Fitting a nanobody to a helical face of a Corallococcus STAS/SEC14 protein

The site on this STAS/SEC14 domain-containing protein from Corallococcus posed a problem of mixed chemistry. Its helices offered alanines, valines, a leucine and a phenylalanine, interspersed with arginines, a lysine and a glutamate. A binder had to cover the nonpolar surface while accommodating the charges around it. All structures here were computed, and every statement about binding is a prediction drawn from a modeled interface, with nothing measured.

The target sequence: MAVLREWVFGTQRVSLEDSDILWIKVRGAFSETDVRELVDLFHELEAGPDKPLYLVADLSTSEGLSVAPRKYLAKHLSPTWFRAVCFFGAKRTHREVLRALVAVVNFTSGTRVEAEFVDSEARARAWLESHRRRQQAAPR

The starting nanobody: DVQLVESGGGLVQPGGSLRLSCAASESIFSGHFMAWYRQGPGEQRELVAVIFSDGLPIYADSVKGRFTISRDNAKNMVYLLMSNLRPEDTAVYYCNRDPDGPWGQGTQVTVSS

Modelled complex:
């Protein structure tokens, strides 16, 4: 396990593994302040087409996203930051909000963020390992 | 088997208004976000507005302040009120819950003097 850096935004815990995997553990509501700090973190990490990140979010203790954080994410997330995104442990209603945000983020770019929903951390890690293998094997 | 029906398009002068309607089956609509997309001549389909199941709307910058998306959950209906229309709003308009899902026939909006 190579956890390089960690951050705390309110009750949320964020860690960077292997320089390209950003793990988020959401506890309670992910506030507007928290989403601003997350967006700032993607800029600090220089996420983009040359350095896309995996994002893996543990939503098992999430209370979701209210109006202000949803609007902020819709305006400020870029699909070019992500190699792929995986969510686990989310309630159905929270999954639908996240699917809507993914749709909003994808509409302004020719790049589509691959997003997956699974039910556990173990399945999220298995999916990430499979995705990484597909990326390394993909023809140019 | 028709699961999405868009209507309300037409020919309108610049500065005019139109109200689009979308009838969706309960399986497409209930508990899901809904969206309006549009596709102009020779262009890719683009998102116009999204409405979350709780009624929160999000708009593309090109239409913000001019268009209003709304939903009626009891009737499984989504609406797009378009005002101050411009020639660049000319497109076929589609509603959907998911850009990867099945599409209806759309409704043509033409803004021309």

Residues are numbered sequentially along each chain, without an antibody numbering scheme. At the start, the nanobody's F33 in CDR1, L47 in the framework, and V50, F52, L56 and I58 in CDR2 made the nonpolar contacts. Its H32 hydrogen-bonded to target E96, while its D54 and D100 formed salt bridges with target R70 and R112, respectively. Each step made one or more replacements in the running best and was compared with it.

With P99Y swapped into CDR3, the nanobody ended up a far weaker predicted binder. The proline had only grazed target A103, and the tyrosine variant could not be placed reliably on the target. So light a contact hardly explained the loss, though the aromatic ring may have been difficult to accommodate.

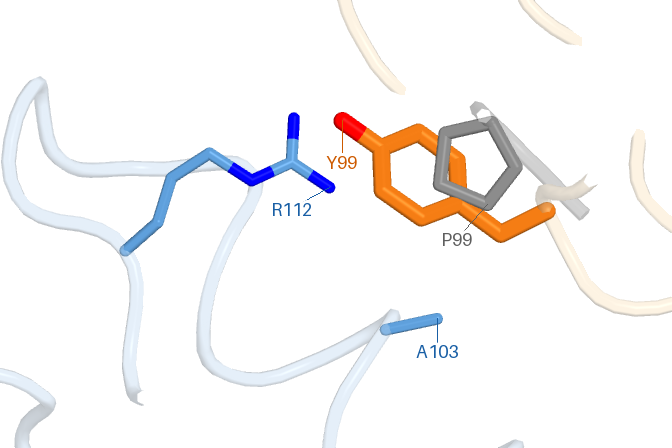
P99Y near target A103 and R112, with the variant laid onto the earlier design's pose, the old side chain gray, the new one orange and target residues blue. These views use one predicted model apiece and draw its polar contacts as dashes; the description keeps to bonds found in a majority of the models.

Together, F52L and D54S in CDR2 seemed to hurt predicted binding badly. F52 had lain against target R70, V97, A100 and L101, reaching across two helices, and D54 had paired with that same arginine. The variant had no dependable pose. Leucine offers less surface and serine no charge, so either could have been responsible.

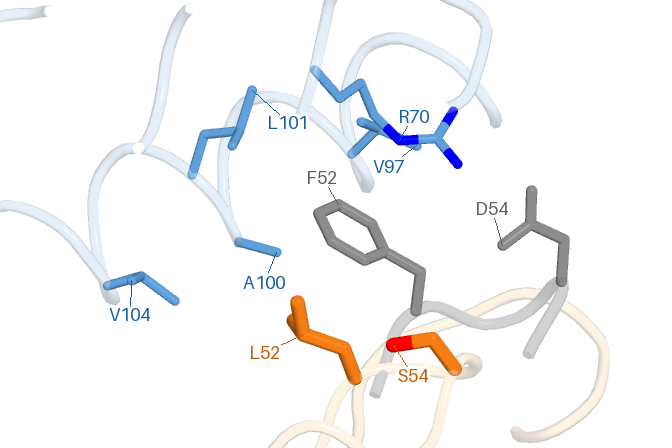
F52L and D54S with target R70, V97, A100, L101 and V104.

The computed verdict on V50I with F52E was greatly reduced binding. V50 had touched target V104, and isoleucine kept that position nonpolar, whereas glutamate brought a charge to the largely hydrophobic patch under F52. I suspected the glutamate, but the pair was not separated and the docking was uncertain.

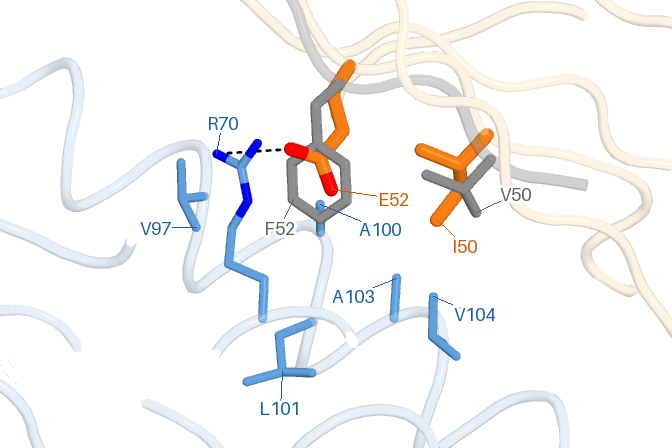
V50I and F52E with target R70, V97, A100, L101, A103 and V104.

The D54E variant's modeled affinity appeared far lower than that of the running best. Glutamate preserved the charge that had paired with target R70 and added only a methylene, yet no convincing complex emerged. The implication was that this salt bridge needed the short reach of aspartate as well as its charge.

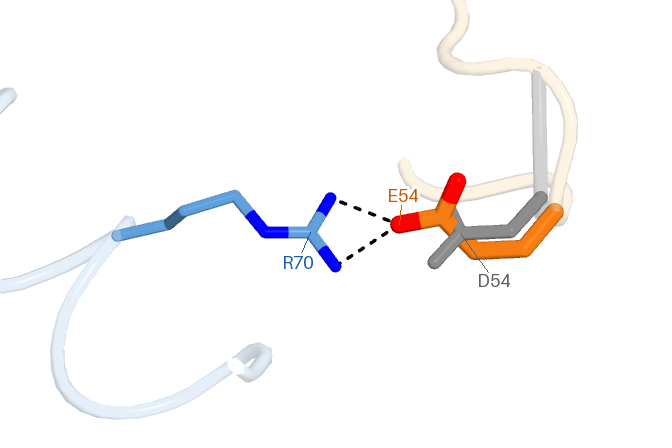
D54E beside target R70.

F52Y with L56G sharply weakened predicted binding and left the pose unresolved. Tyrosine added a hydroxyl to a ring in mostly nonpolar surroundings. Glycine removed the side chain that had rested on target V67 and R70, and could also have loosened CDR2. Either change might have been costly.

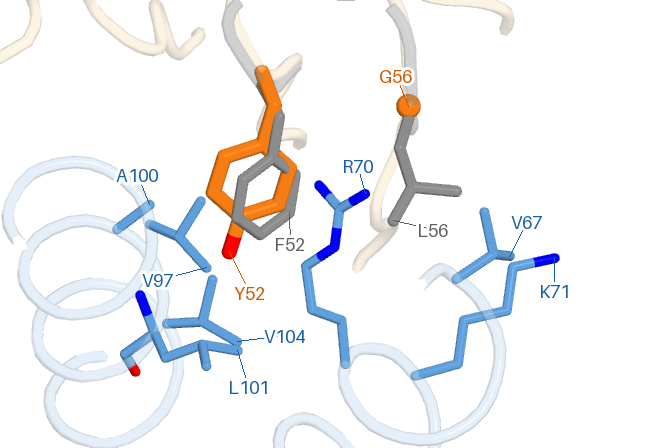
F52Y and L56G, laid onto the earlier design's pose, with target V67, R70, K71, V97, A100, L101 and V104.

Swapping in I58Y gave a much weaker binder in the prediction. This CDR2 isoleucine had sat against target A74, and the variant found no settled position. An alanine lets a partner approach the helix closely, so a long, rigid tyrosine plausibly needed more room than was available.

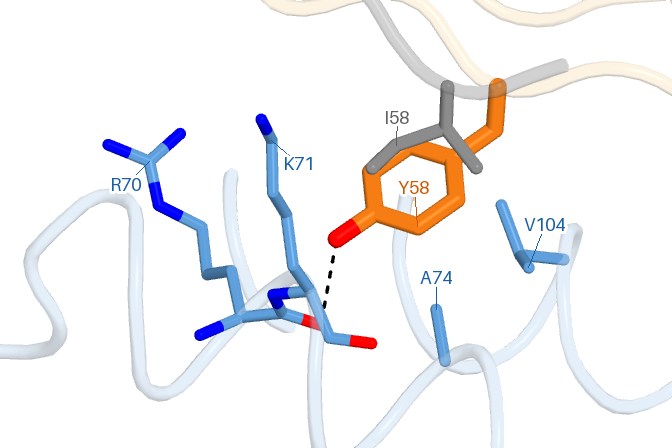
I58Y with target R70, K71, A74 and V104.

The pairing of F33P and L56E looked very damaging to computed binding, and no trustworthy pose remained. F33 had covered target R99, A100 and A103, a span that proline could scarcely match, and proline also constrains the backbone. Glutamate put a charge where leucine had met target V67. The two effects could not be disentangled.

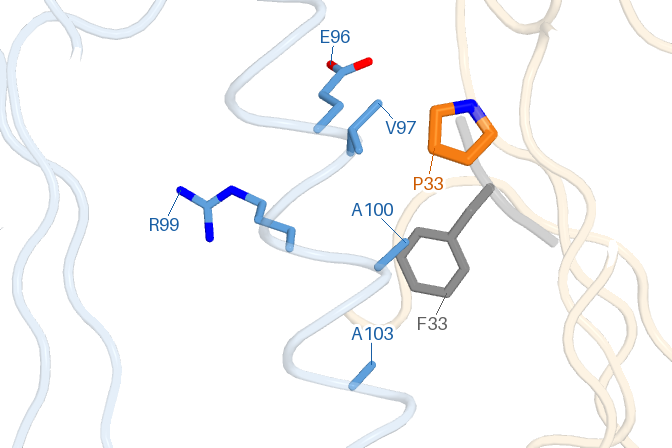
F33P with target E96, V97, R99, A100 and A103.

For G31H with D54Q, the predicted verdict was a large loss of binding. G31 in CDR1 had only brushed target E96, and histidine added bulk there. Glutamine lengthened and neutralized the partner of target R70. Without a reliable pose I could blame neither, although the result agreed with the earlier sensitivity of D54.

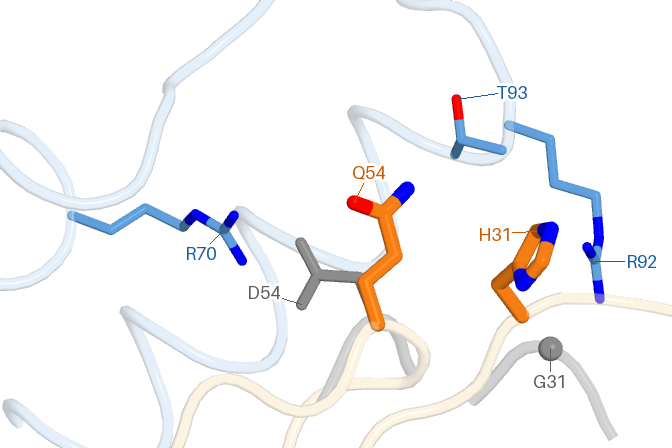
G31H and D54Q, laid onto the earlier design's pose, with target R70, R92 and T93.

With F33W and F52S, expected affinity came out far below that of the running best. One ring grew over target R99, A100 and A103, while the other vanished from the patch around target V97 and L101. The placement became doubtful, perhaps because serine left that patch uncovered, though tryptophan may have contributed.

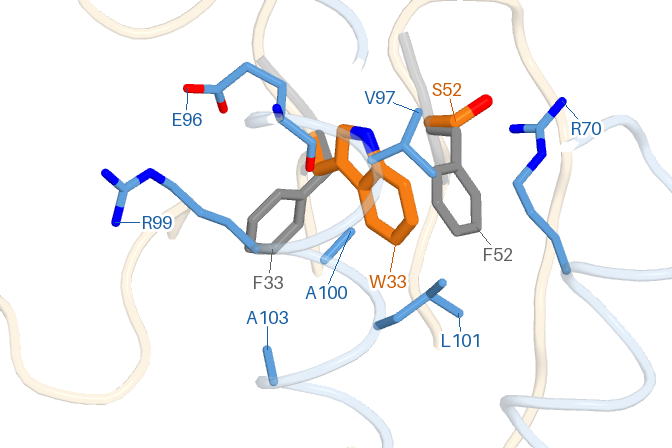
F33W and F52S, laid onto the earlier design's pose, with target R70, E96, V97, R99, A100, L101 and A103.

D100S in CDR3 left predicted binding essentially unchanged. The aspartate's salt bridge to target R112 disappeared, and serine made no persistent contact. That arginine lay on a loop, where an exposed ion pair may gain little over interaction with water. The aspartate stayed, as there was no advantage in replacing it.

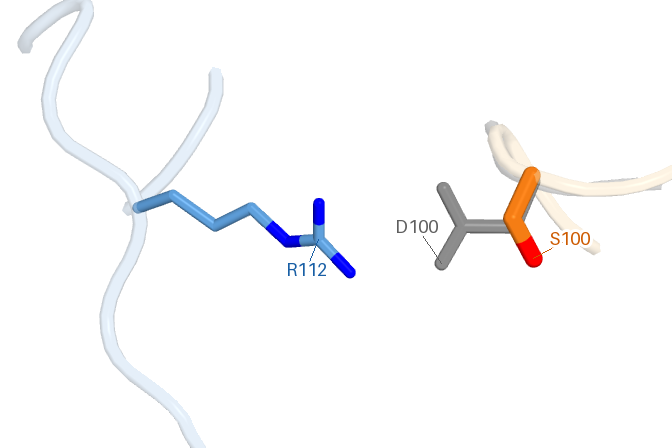
D100S beside target R112.

With P99K swapped in, the nanobody was predicted to bind much like the running best. Where proline had skimmed target A103, lysine lay against target F107 and R112, bringing its positive charge close to the arginine's. Added contact and repulsion may have canceled, and a flexible chain perhaps fitted where tyrosine had not. Proline was retained.

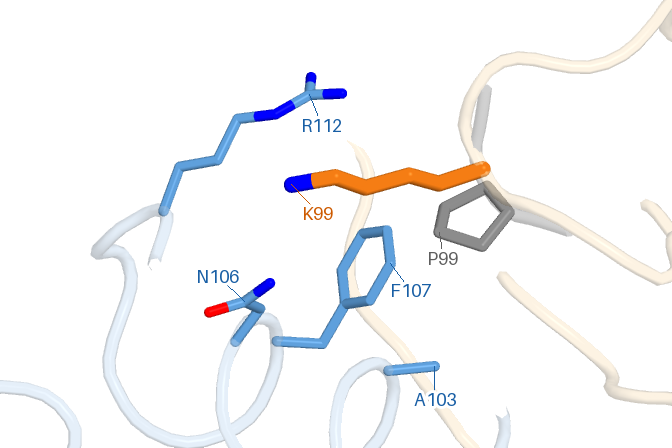
P99K with target A103, N106, F107 and R112.

L56M seemed to matter little for modeled binding. Methionine maintained the leucine's contacts with target V67 and R70 and extended to K71. Both side chains are nonpolar and can lie along the hydrocarbon stems of arginine and lysine, which probably made them interchangeable. Leucine remained.

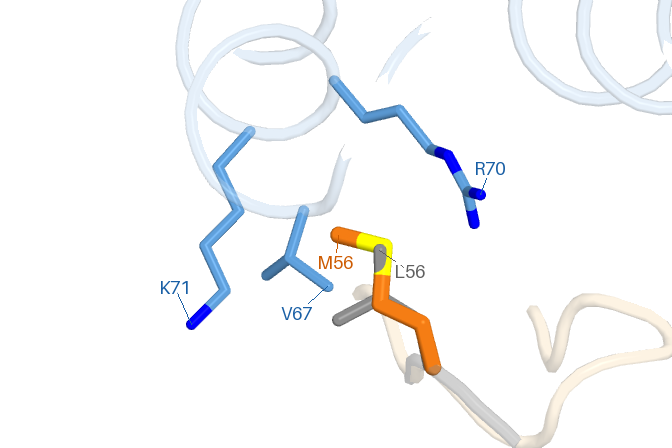
L56M with target V67, R70 and K71.

The verdict on F33W with L56D was much poorer predicted binding, with no credible docking. Tryptophan again enlarged the ring over target A100 and A103, while aspartate replaced the nonpolar cover on target V67. Nearby positive charges on the target were evidently not enough to rescue this combination, but neither replacement was isolated.

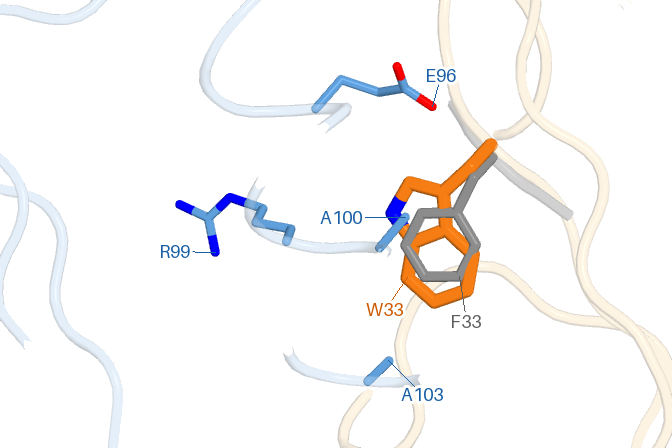
F33W with target E96, R99, A100 and A103.

The computed affinity of the F33W and F52D variant also appeared far lower, and its pose was uncertain. Aspartate in place of the ring on target V97, A100 and L101 would have been expensive to bury. Because F33W had always come with another drastic change, its own effect remained unknown. The starting design was still the running best.

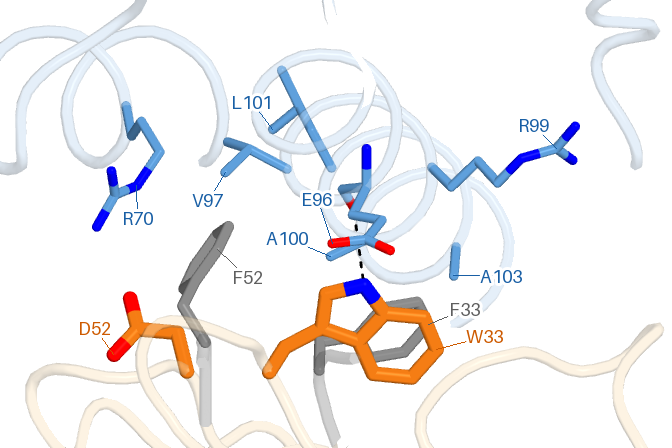
F33W and F52D with target R70, E96, V97, R99, A100, L101 and A103.

H32R with F33Y strengthened predicted binding, and both CDR1 replacements were carried forward. Arginine stayed against target E96, though the histidine's hydrogen bond was lost, and tyrosine kept the contacts with target R99, A100 and A103. Elsewhere, the nanobody's R97 in CDR3 gained a salt bridge to target E96 while approaching the like charge of target R99. More positive charge near the glutamate, or a better-seated ring, might have helped, but the credit belonged to the pair.

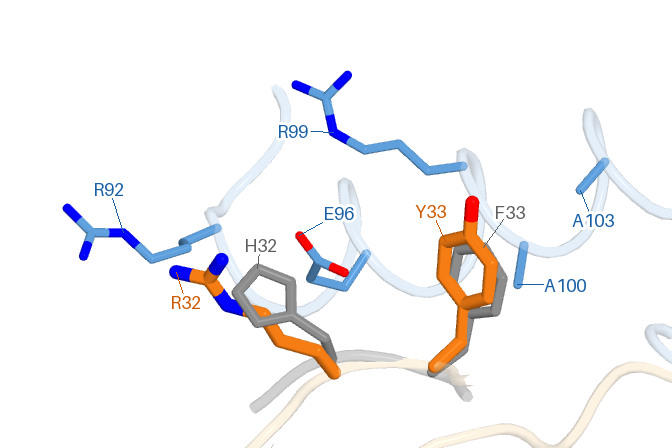
H32R and F33Y with target R92, E96, R99, A100 and A103.

Swapping L56R into this new running best produced a far weaker predicted binder that could not be positioned with confidence. The leucine had by then been touching target K71 as well as V67 and R70. Arginine would have placed a positive charge beside two basic residues, so repulsion and poorer nonpolar cover were the likely causes.

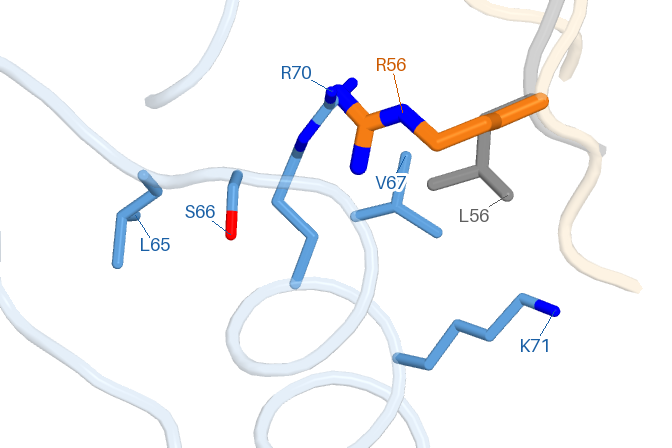
L56R, laid onto the earlier design's pose, with target L65, S66, V67, R70 and K71.

R97W in CDR3 appeared to make little difference to predicted binding and was not kept. Tryptophan made no lasting contact, so both the salt bridge to target E96 and the repulsion from target R99 were gone. These may have roughly balanced, which also argued against that bridge alone explaining the gain from H32R and F33Y.

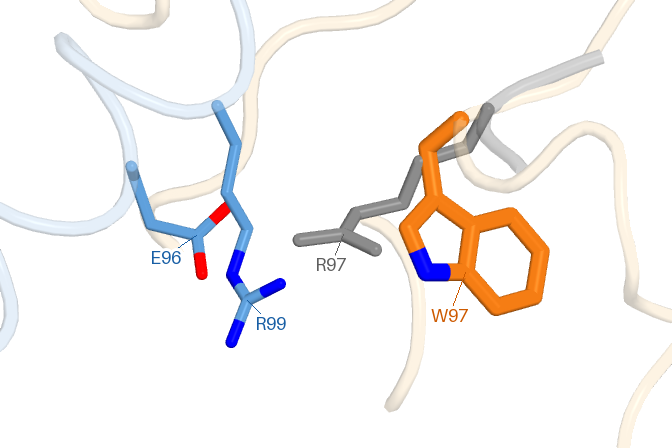
R97W with target E96 and R99.

The computed verdict on V50L was improved binding, and it was carried forward. Valine had contacted only target V104, whereas leucine also reached target A100, on the preceding turn of the helix. The nanobody's framework Y37 and its P99 both gained contact with target F107. The longer side chain probably filled spare space and let the surfaces settle together.

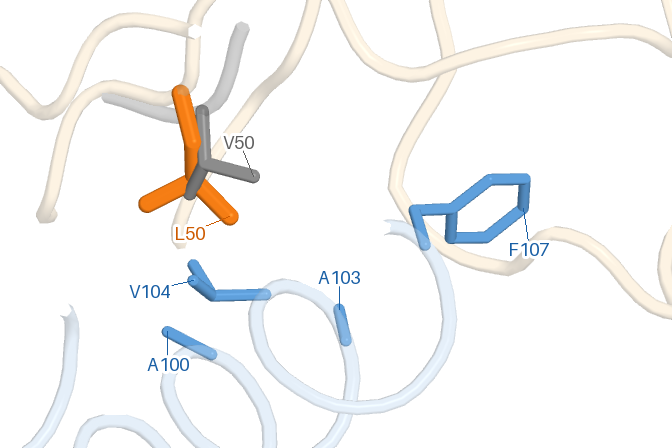
V50L with target A100, A103, V104 and F107.

The best design overall therefore carried H32R, F33Y and V50L. It was predicted to bind far better than the start, with a confidently modeled interface.

Its sequence: DVQLVESGGGLVQPGGSLRLSCAASESIFSGRYMAWYRQGPGEQRELVALIFSDGLPIYADSVKGRFTISRDNAKNMVYLLMSNLRPEDTAVYYCNRDPDGPWGQGTQVTVSS

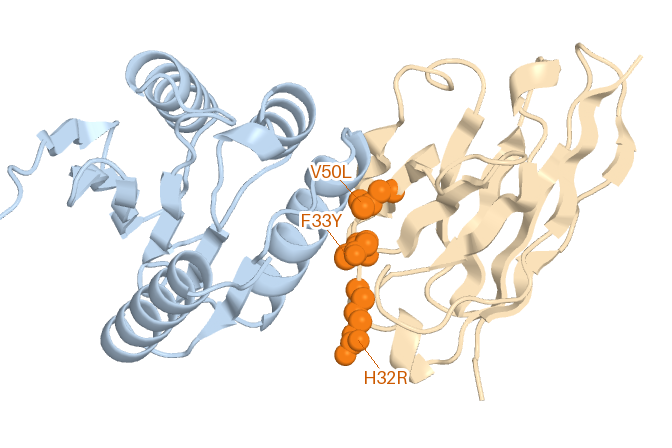
The whole final complex, with the target pale blue, the nanobody pale orange and the side chains that differ from the start as orange spheres.

For this target, the predictions favored close nonpolar coverage of the helix bearing A100, A103, V104 and F107. On the nanobody, that meant leucine at 50, supported by Y37, L47 and P99, and tyrosine at 33 together with arginine at 32 beside target E96. Phenylalanine at 52 spanned the two helices, and every variant lacking it fared poorly, although it was never replaced alone. Against the other helix, the models preferred aspartate at 54 for target R70, leucine or methionine at 56, and isoleucine at 58. The salt bridges from nanobody positions 97 and 100 each looked dispensable. The predictions argued against lengthening D54, putting tyrosine at 58 or 99, and placing arginine at 56, and, less directly, against acidic or very small side chains at 52 and 56.